Biochemist: The target is a helix-turn-helix transcriptional regulator from Ruminococcus: MKQTGLESISKAAGVSSQHLCRLFRQTLNCRPMEYITKRNIQAAKMLLAETQKTIDQIAGETGFCDSSYFCKIFQRFESITPSQFRSIEQAL

The starting nanobody, numbered sequentially like the target, is: QVQLQESGGGLVQAGGSLRLSCAASGGTISTYILAWFRQAPGKAREFAAGISATGSRTDYEDSVKGRFTISRDNAKNTMYLQMNSLKPEDTAVYYCAAVPYYKAGDYRSEDSYDYWGKGTQVTVSS

Backbone model:
Amino acid sequence: MKQTGLESISKAAGVSSQHLCRLFRQTLNCRPMEYITKRNIQAAKMLLAETQKTIDQIAGETGFCDSSYFCKIFQRFESITPSQFRSIEQAL
Amino acid sequence: QVQLQESGGGLVQAGGSLRLSCAASGGTISTYILAWFRQAPGKAREFAAGISATGSRTDYEDSVKGRFTISRDNAKNTMYLQMNSLKPEDTAVYYCAAVPYYKAGDYRSEDSYDYWGKGTQVTVSS
């Protein structure tokens, strides 16, 4: 679920985005890959490469409820951590 | 294993422009750092330009900075080198090179790159 989609669901359900995100986190622990797309990871890679935003900021902006989970999933997709990816990309 | 093929070289008058292409096959380049190297007659092969896997960062050797532009189109699996304001000193064989970003070392060193094209000749006449 993308950050924009989460806000739409939050509005429709009458709950805060933070609460809905926490609820998805609790539910999605068993099935994280079904709601995370290559698009979310590619967006994170662009932000890591192009900005100095913190890992926490990037996690939130790319649809992850917390940075620990973001780092785990990023590493599953990319084989390295977000910090390692940033270091490599920005060394040019 | 990715294979690289350069194209777009040729003869051009000083002050002119050329655009080189490096088409990749056998794998996607989206996770690779890419570079152009060049080798003038009688000289060592030297770094000309490099580009990060996302394309967000580029670097150039001083003698080409401001005249050459490296770019990539990951959807077309291709890298480019736009060469403007060409000088006779730019005459060389131009090679594209690639390395997976997780293996990257000194990106200006030819020893850091795993995959190479066969080269394309660029000749700039005065």

All structures and outcomes here come from computation, not experiment.

Binder G50, in CDR2, only grazes target L92. What happens to predicted binding with G50N?

Structural biologist: It's roughly unchanged. Asparagine also just grazes L92, although binder S52 now rests against that leucine. Glycine stays.

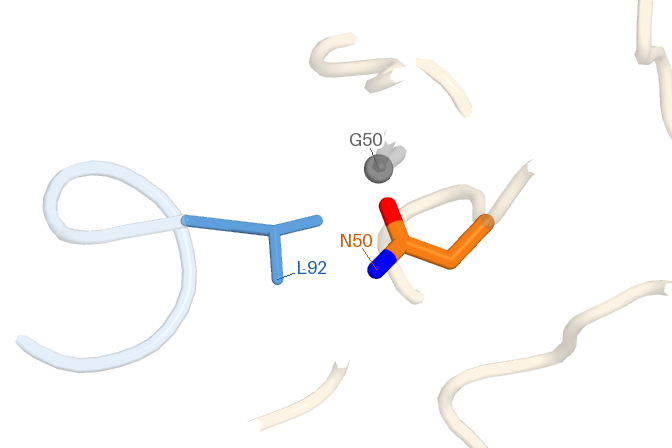
G50N beside target L92, with the old side chain gray, the new one orange and target residues blue. Dashes in these pictures mark polar contacts in a single prediction; the text goes by what most predictions agree on, which may be fewer bonds.

Biochemist: Binder A104, in CDR3, hardly reaches target I88. Should we expect A104F to improve things?

Structural biologist: Yes, improvement is expected. The larger ring lies against I88, probably burying more hydrophobic surface. F104 carries forward.

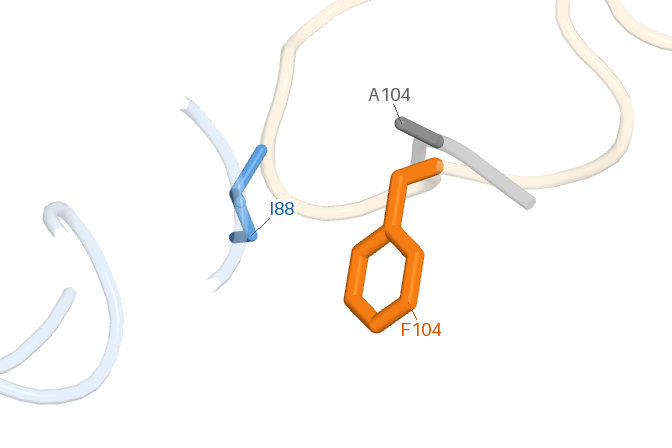
A104F beside target I88.

Biochemist: Binder Y101 hydrogen-bonds to target E78 and contacts I80, F85 and I88, while binder K103 and D106 have no steady partners. Is the Y101R, K103G, D106R design predicted to bind more strongly?

Structural biologist: No, it appears far weaker and is dropped. No reliable bound arrangement emerges. Putting charge against that hydrophobic patch may hurt, but the edits can't be separated.

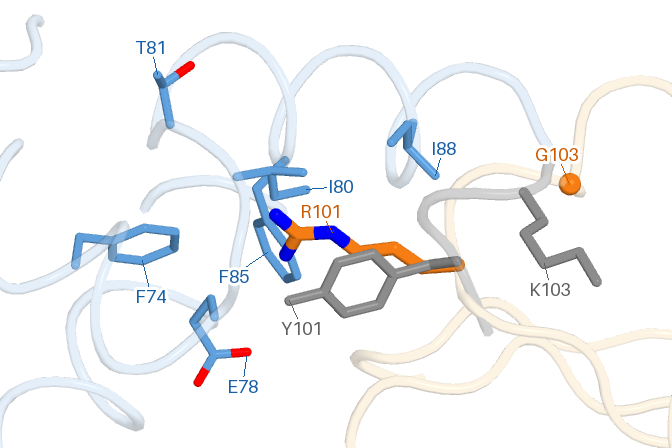
Y101R and K103G overlaid on the earlier pose, with target F74, E78, I80, T81, F85 and I88.

Biochemist: Binder S30 brushes target K45, binder R57 lies against target Q90 and L92, and Y101 sits as before. How would you characterise S30E, R57N and Y101N together?

Structural biologist: Favourable: predicted binding improves, and all three stay. E30 forms a salt bridge with target K45 and a hydrogen bond with Q42. N57 hydrogen-bonds to the target backbone at A49 and E89. Binder I33 also meets target I88, and binder S56 bonds to target E50. Together these gains seemingly outweigh the tyrosine contacts that N101 largely gives up.

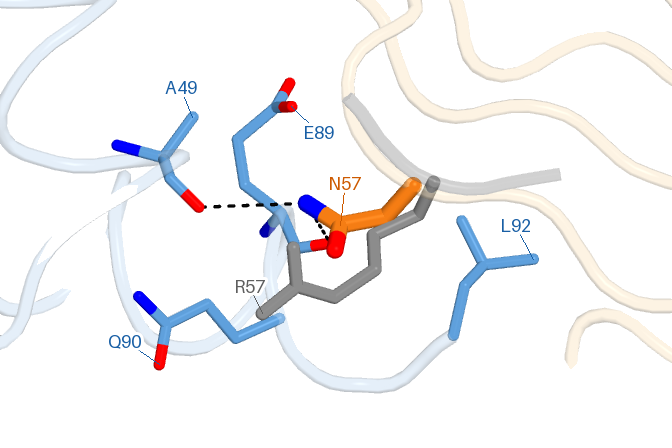
R57N among target A49, E89, Q90 and L92.

Biochemist: Binder T31, in CDR1, skims target E78, and binder D59 rests on target L92. Before ordering T31R with D59K, should I expect better or worse binding than the best design so far?

Structural biologist: Better, by prediction, so both are kept. R31 makes a salt bridge with target E78 and a hydrogen bond to the F77 backbone, while K59 still contacts L92. The charge pairing plausibly contributes.

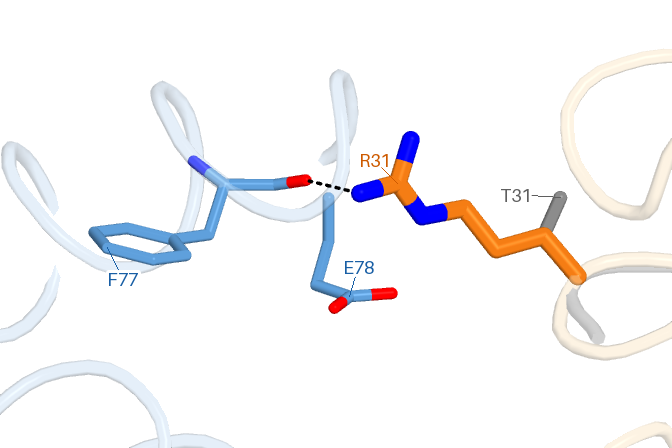
T31R beside target F77 and E78.

Biochemist: Binder N57 bonds to the target backbone at A49 and E89. What happens with N57L?

Structural biologist: Predicted binding gets much weaker, with no dependable placement on the target. Leucine is similar in size but lacks the amide, suggesting those hydrogen bonds matter. N57 stays.

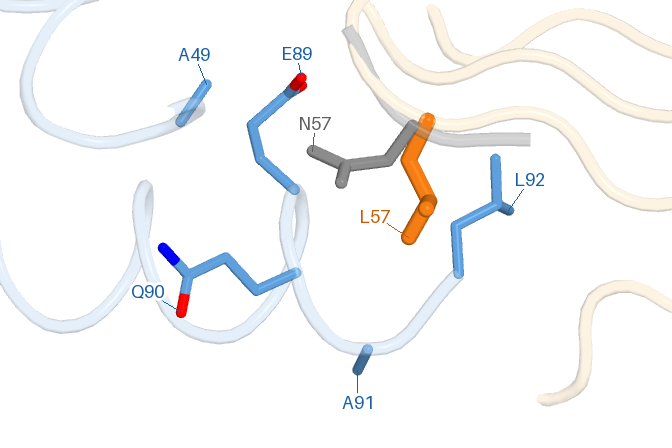
N57L among target A49, E89, Q90, A91 and L92.

Biochemist: Binder S52 hydrogen-bonds to target E89. If we introduce S52M, should we expect improvement?

Structural biologist: No, expect a decline. Methionine touches E89 without bonding to it, and binder I33 loses contact with target I88. The missing hydroxyl is a likely cost in this setting, and the edit is set aside.

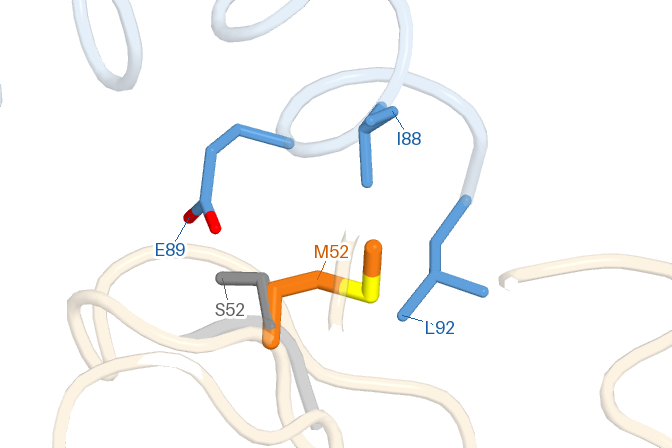
S52M near target I88, E89 and L92.

Biochemist: Binder R31 engages target E78 and the F77 backbone. Is R31L predicted to bind more strongly?

Structural biologist: No, it appears far weaker. Leucine finds no steady partner, which suggests this site needs arginine's reach and charge. R31 remains.

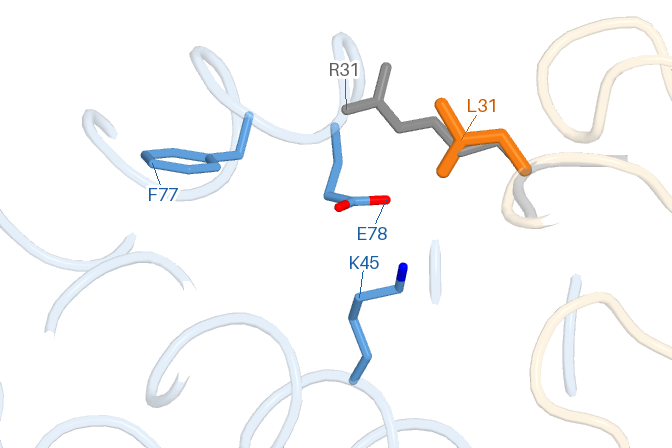
R31L near target K45, F77 and E78.

Biochemist: Target L92 is grazed by binder I51 and contacted by K59, while binder N101 skims target I80, F85 and I88. What is the effect of I51L, K59W and N101I?

Structural biologist: Very unfavourable: modelled binding suffers badly, and none is kept. With no trustworthy complex, contacts can't tell us which edit is responsible.

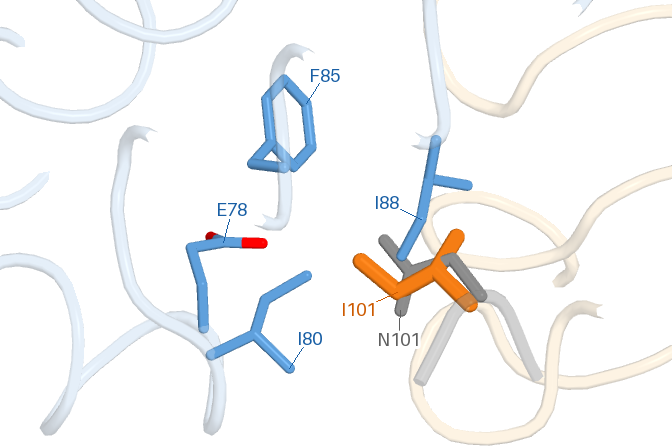
N101I overlaid on the earlier pose, with target E78, I80, F85 and I88.

Biochemist: Binder S52 still bonds to target E89. Does S52R bind better or worse than the best design so far?

Structural biologist: Far worse, by prediction, and it finds no convincing fit. Despite the opposite charge on E89, arginine may be too bulky here. Serine stays.

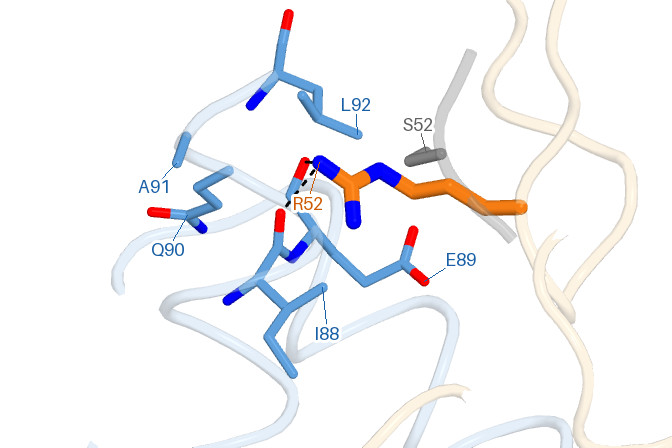
S52R among target I88, E89, Q90, A91 and L92.

Biochemist: Binder K59 leans on target L92. What happens if we go with K59L?

Structural biologist: Nothing really; computed binding is about the same, so lysine stays. Leucine only brushes L92, implying that neither the charge nor close contact is crucial here.

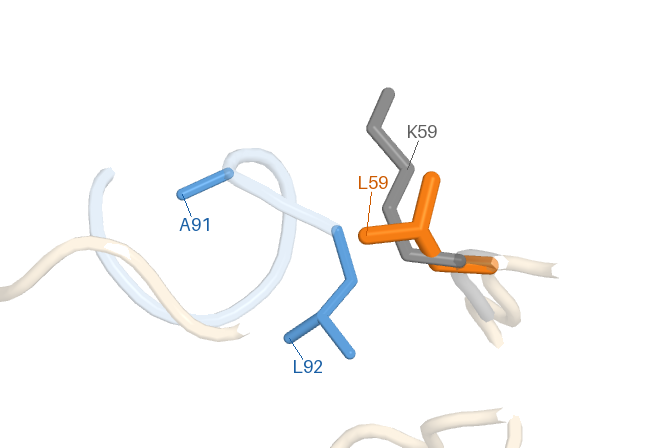
K59L beside target A91 and L92.

Biochemist: Binder A53 and T54 hydrogen-bond to target E89, with T54 also nestled against target M46, A49 and F85. Binder F104 covers target I88 and L92. Should we expect gains from A53R, T54Y and F104K?

Structural biologist: No, expect a steep decline, so all are discarded. The binder's placement becomes uncertain. Crowding around E89 and losing the phenylalanine ring could both contribute.

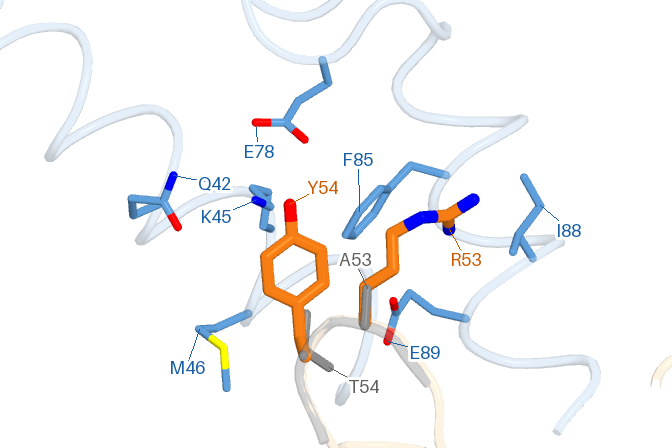
T54Y and A53R overlaid on the earlier pose, with target Q42, K45, M46, E78, F85, I88 and E89.

Biochemist: Binder A53 bonds to target E89 through its own backbone. Is A53R alone predicted to bind more strongly?

Structural biologist: No, it appears far weaker and is dropped. Arginine keeps that bond, touches target F85 and forms a salt bridge with E78, while binder R31 gains a bond to target S79. But R53 also approaches target K45, and that repulsion may outweigh the gains.

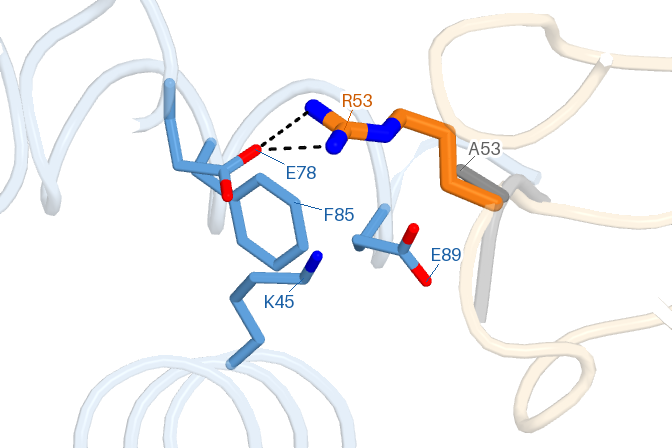
A53R among target K45, E78, F85 and E89.

Biochemist: Binder G50 still scarcely reaches target L92. How would you characterise G50I?

Structural biologist: Favourable: predicted binding improves, and I50 is kept. Isoleucine settles against L92, probably supplying hydrophobic contact that glycine and asparagine cannot. The gain comes despite binder E30 nearing the like-charged target E78.

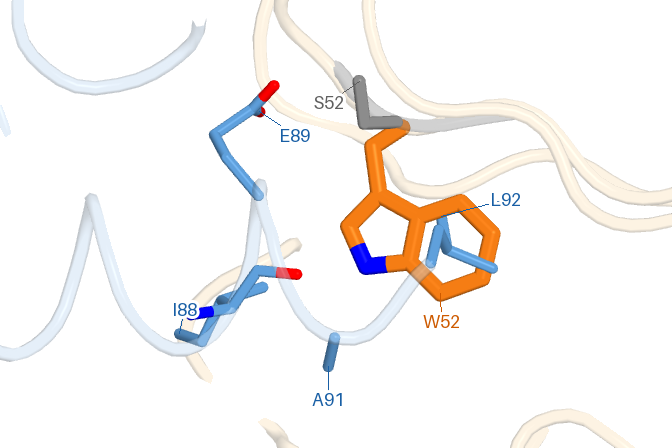
S52W overlaid on the earlier pose, with target I88, E89, A91 and L92.

Biochemist: One design comes just before G50I, while position 50 is still glycine and binder S52 bonds to target E89. Is S52W better or worse than the best design at that stage?

Structural biologist: Far worse, by prediction, with no credible bound position. As with arginine, bulk is the likely problem. Serine stays, and G50I is then made on that unchanged design.

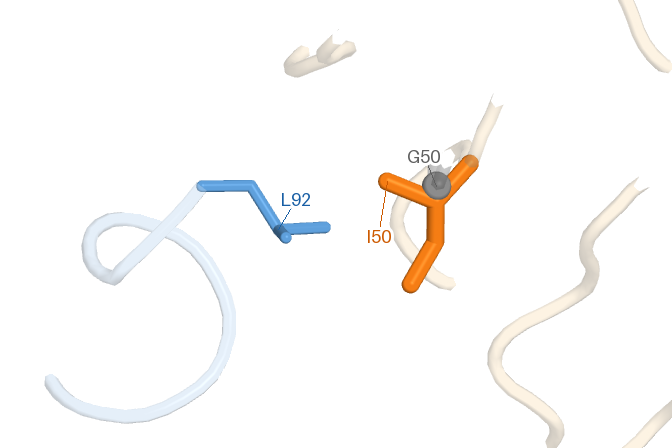
G50I beside target L92.

Biochemist: With I50 in place, binder S52 and A53 bond to target E89, and binder D111 has no steady partner. What happens with S52M, A53S and D111S?

Structural biologist: Predicted binding improves, and all three carry forward. M52 now lies across target I88, E89 and L92, S53 adds a side-chain hydrogen bond to E89, and S111 stays unengaged. Binder T54 loses packing against E89, as do N57 and F104 against L92. S53 may replace the hydroxyl lost at 52, which would explain why methionine now works, but I50 and S111 also differ from the earlier S52M design.

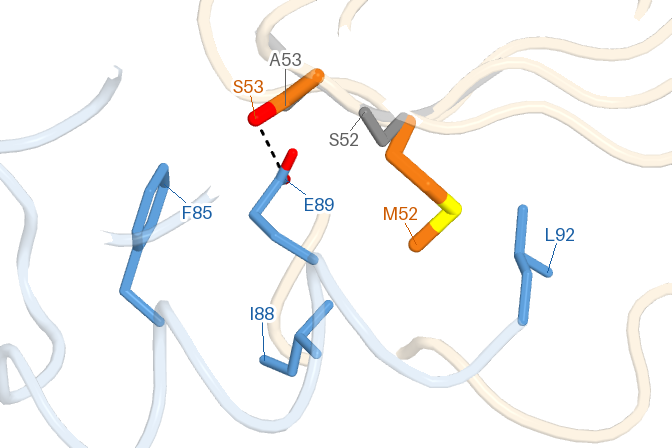
S52M and A53S among target F85, I88, E89 and L92.

Biochemist: Binder S53 holds target E89 through both backbone and side chain. Should we expect S53R to improve on that?

Structural biologist: No, expect a decline. Arginine again pairs with target E78 but sits near K45, and only the backbone bond to E89 survives. Binder E30 loses its bond to target Q42, and binder R31 its packing on E78. Repulsion and the lost hydroxyl are plausible causes. S53 stays.

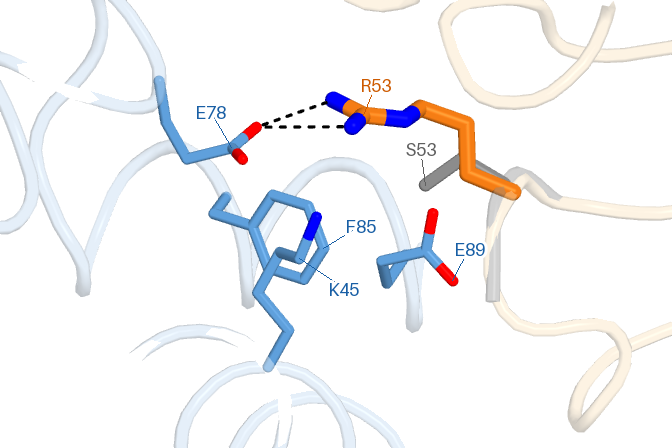
S53R among target K45, E78, F85 and E89.

Biochemist: Which design is best overall?

Structural biologist: The one combining S30E, T31R, G50I, S52M, A53S, R57N, D59K, Y101N, A104F and D111S. It has a confidently modelled interface and is predicted to bind far better than the start: QVQLQESGGGLVQAGGSLRLSCAASGGTIERYILAWFRQAPGKAREFAAIIMSTGSNTKYEDSVKGRFTISRDNAKNTMYLQMNSLKPEDTAVYYCAAVPNYKFGDYRSESSYDYWGKGTQVTVSS

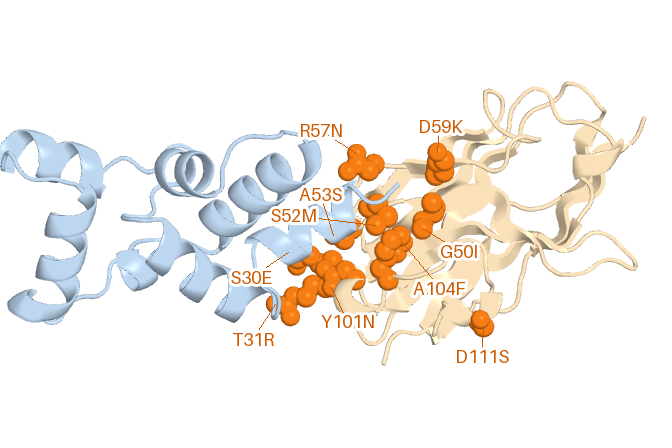
The final complex, with the target pale blue, the binder pale orange and side chains changed from the start as orange spheres.

Biochemist: What does this target want from a binder?

Structural biologist: The predictions favour small polar CDR2 residues around target E89: serine at 53, threonine at 54 and asparagine at 57, with S56 bonding to target E50. In CDR1 they favour complementary charges, with E30 facing target K38 and K45, and R31 reaching target F77 and E78. Hydrophobic side chains suit target I88 through L92: isoleucine at 50, phenylalanine at 104 and methionine at 52, the last favoured only in a design that also has S53. Binder position 59 tolerates lysine or leucine.

They disfavour arginine or tryptophan at binder position 52, arginine at 53 near target K45, and leucine in place of the polar contacts at 31 or 57.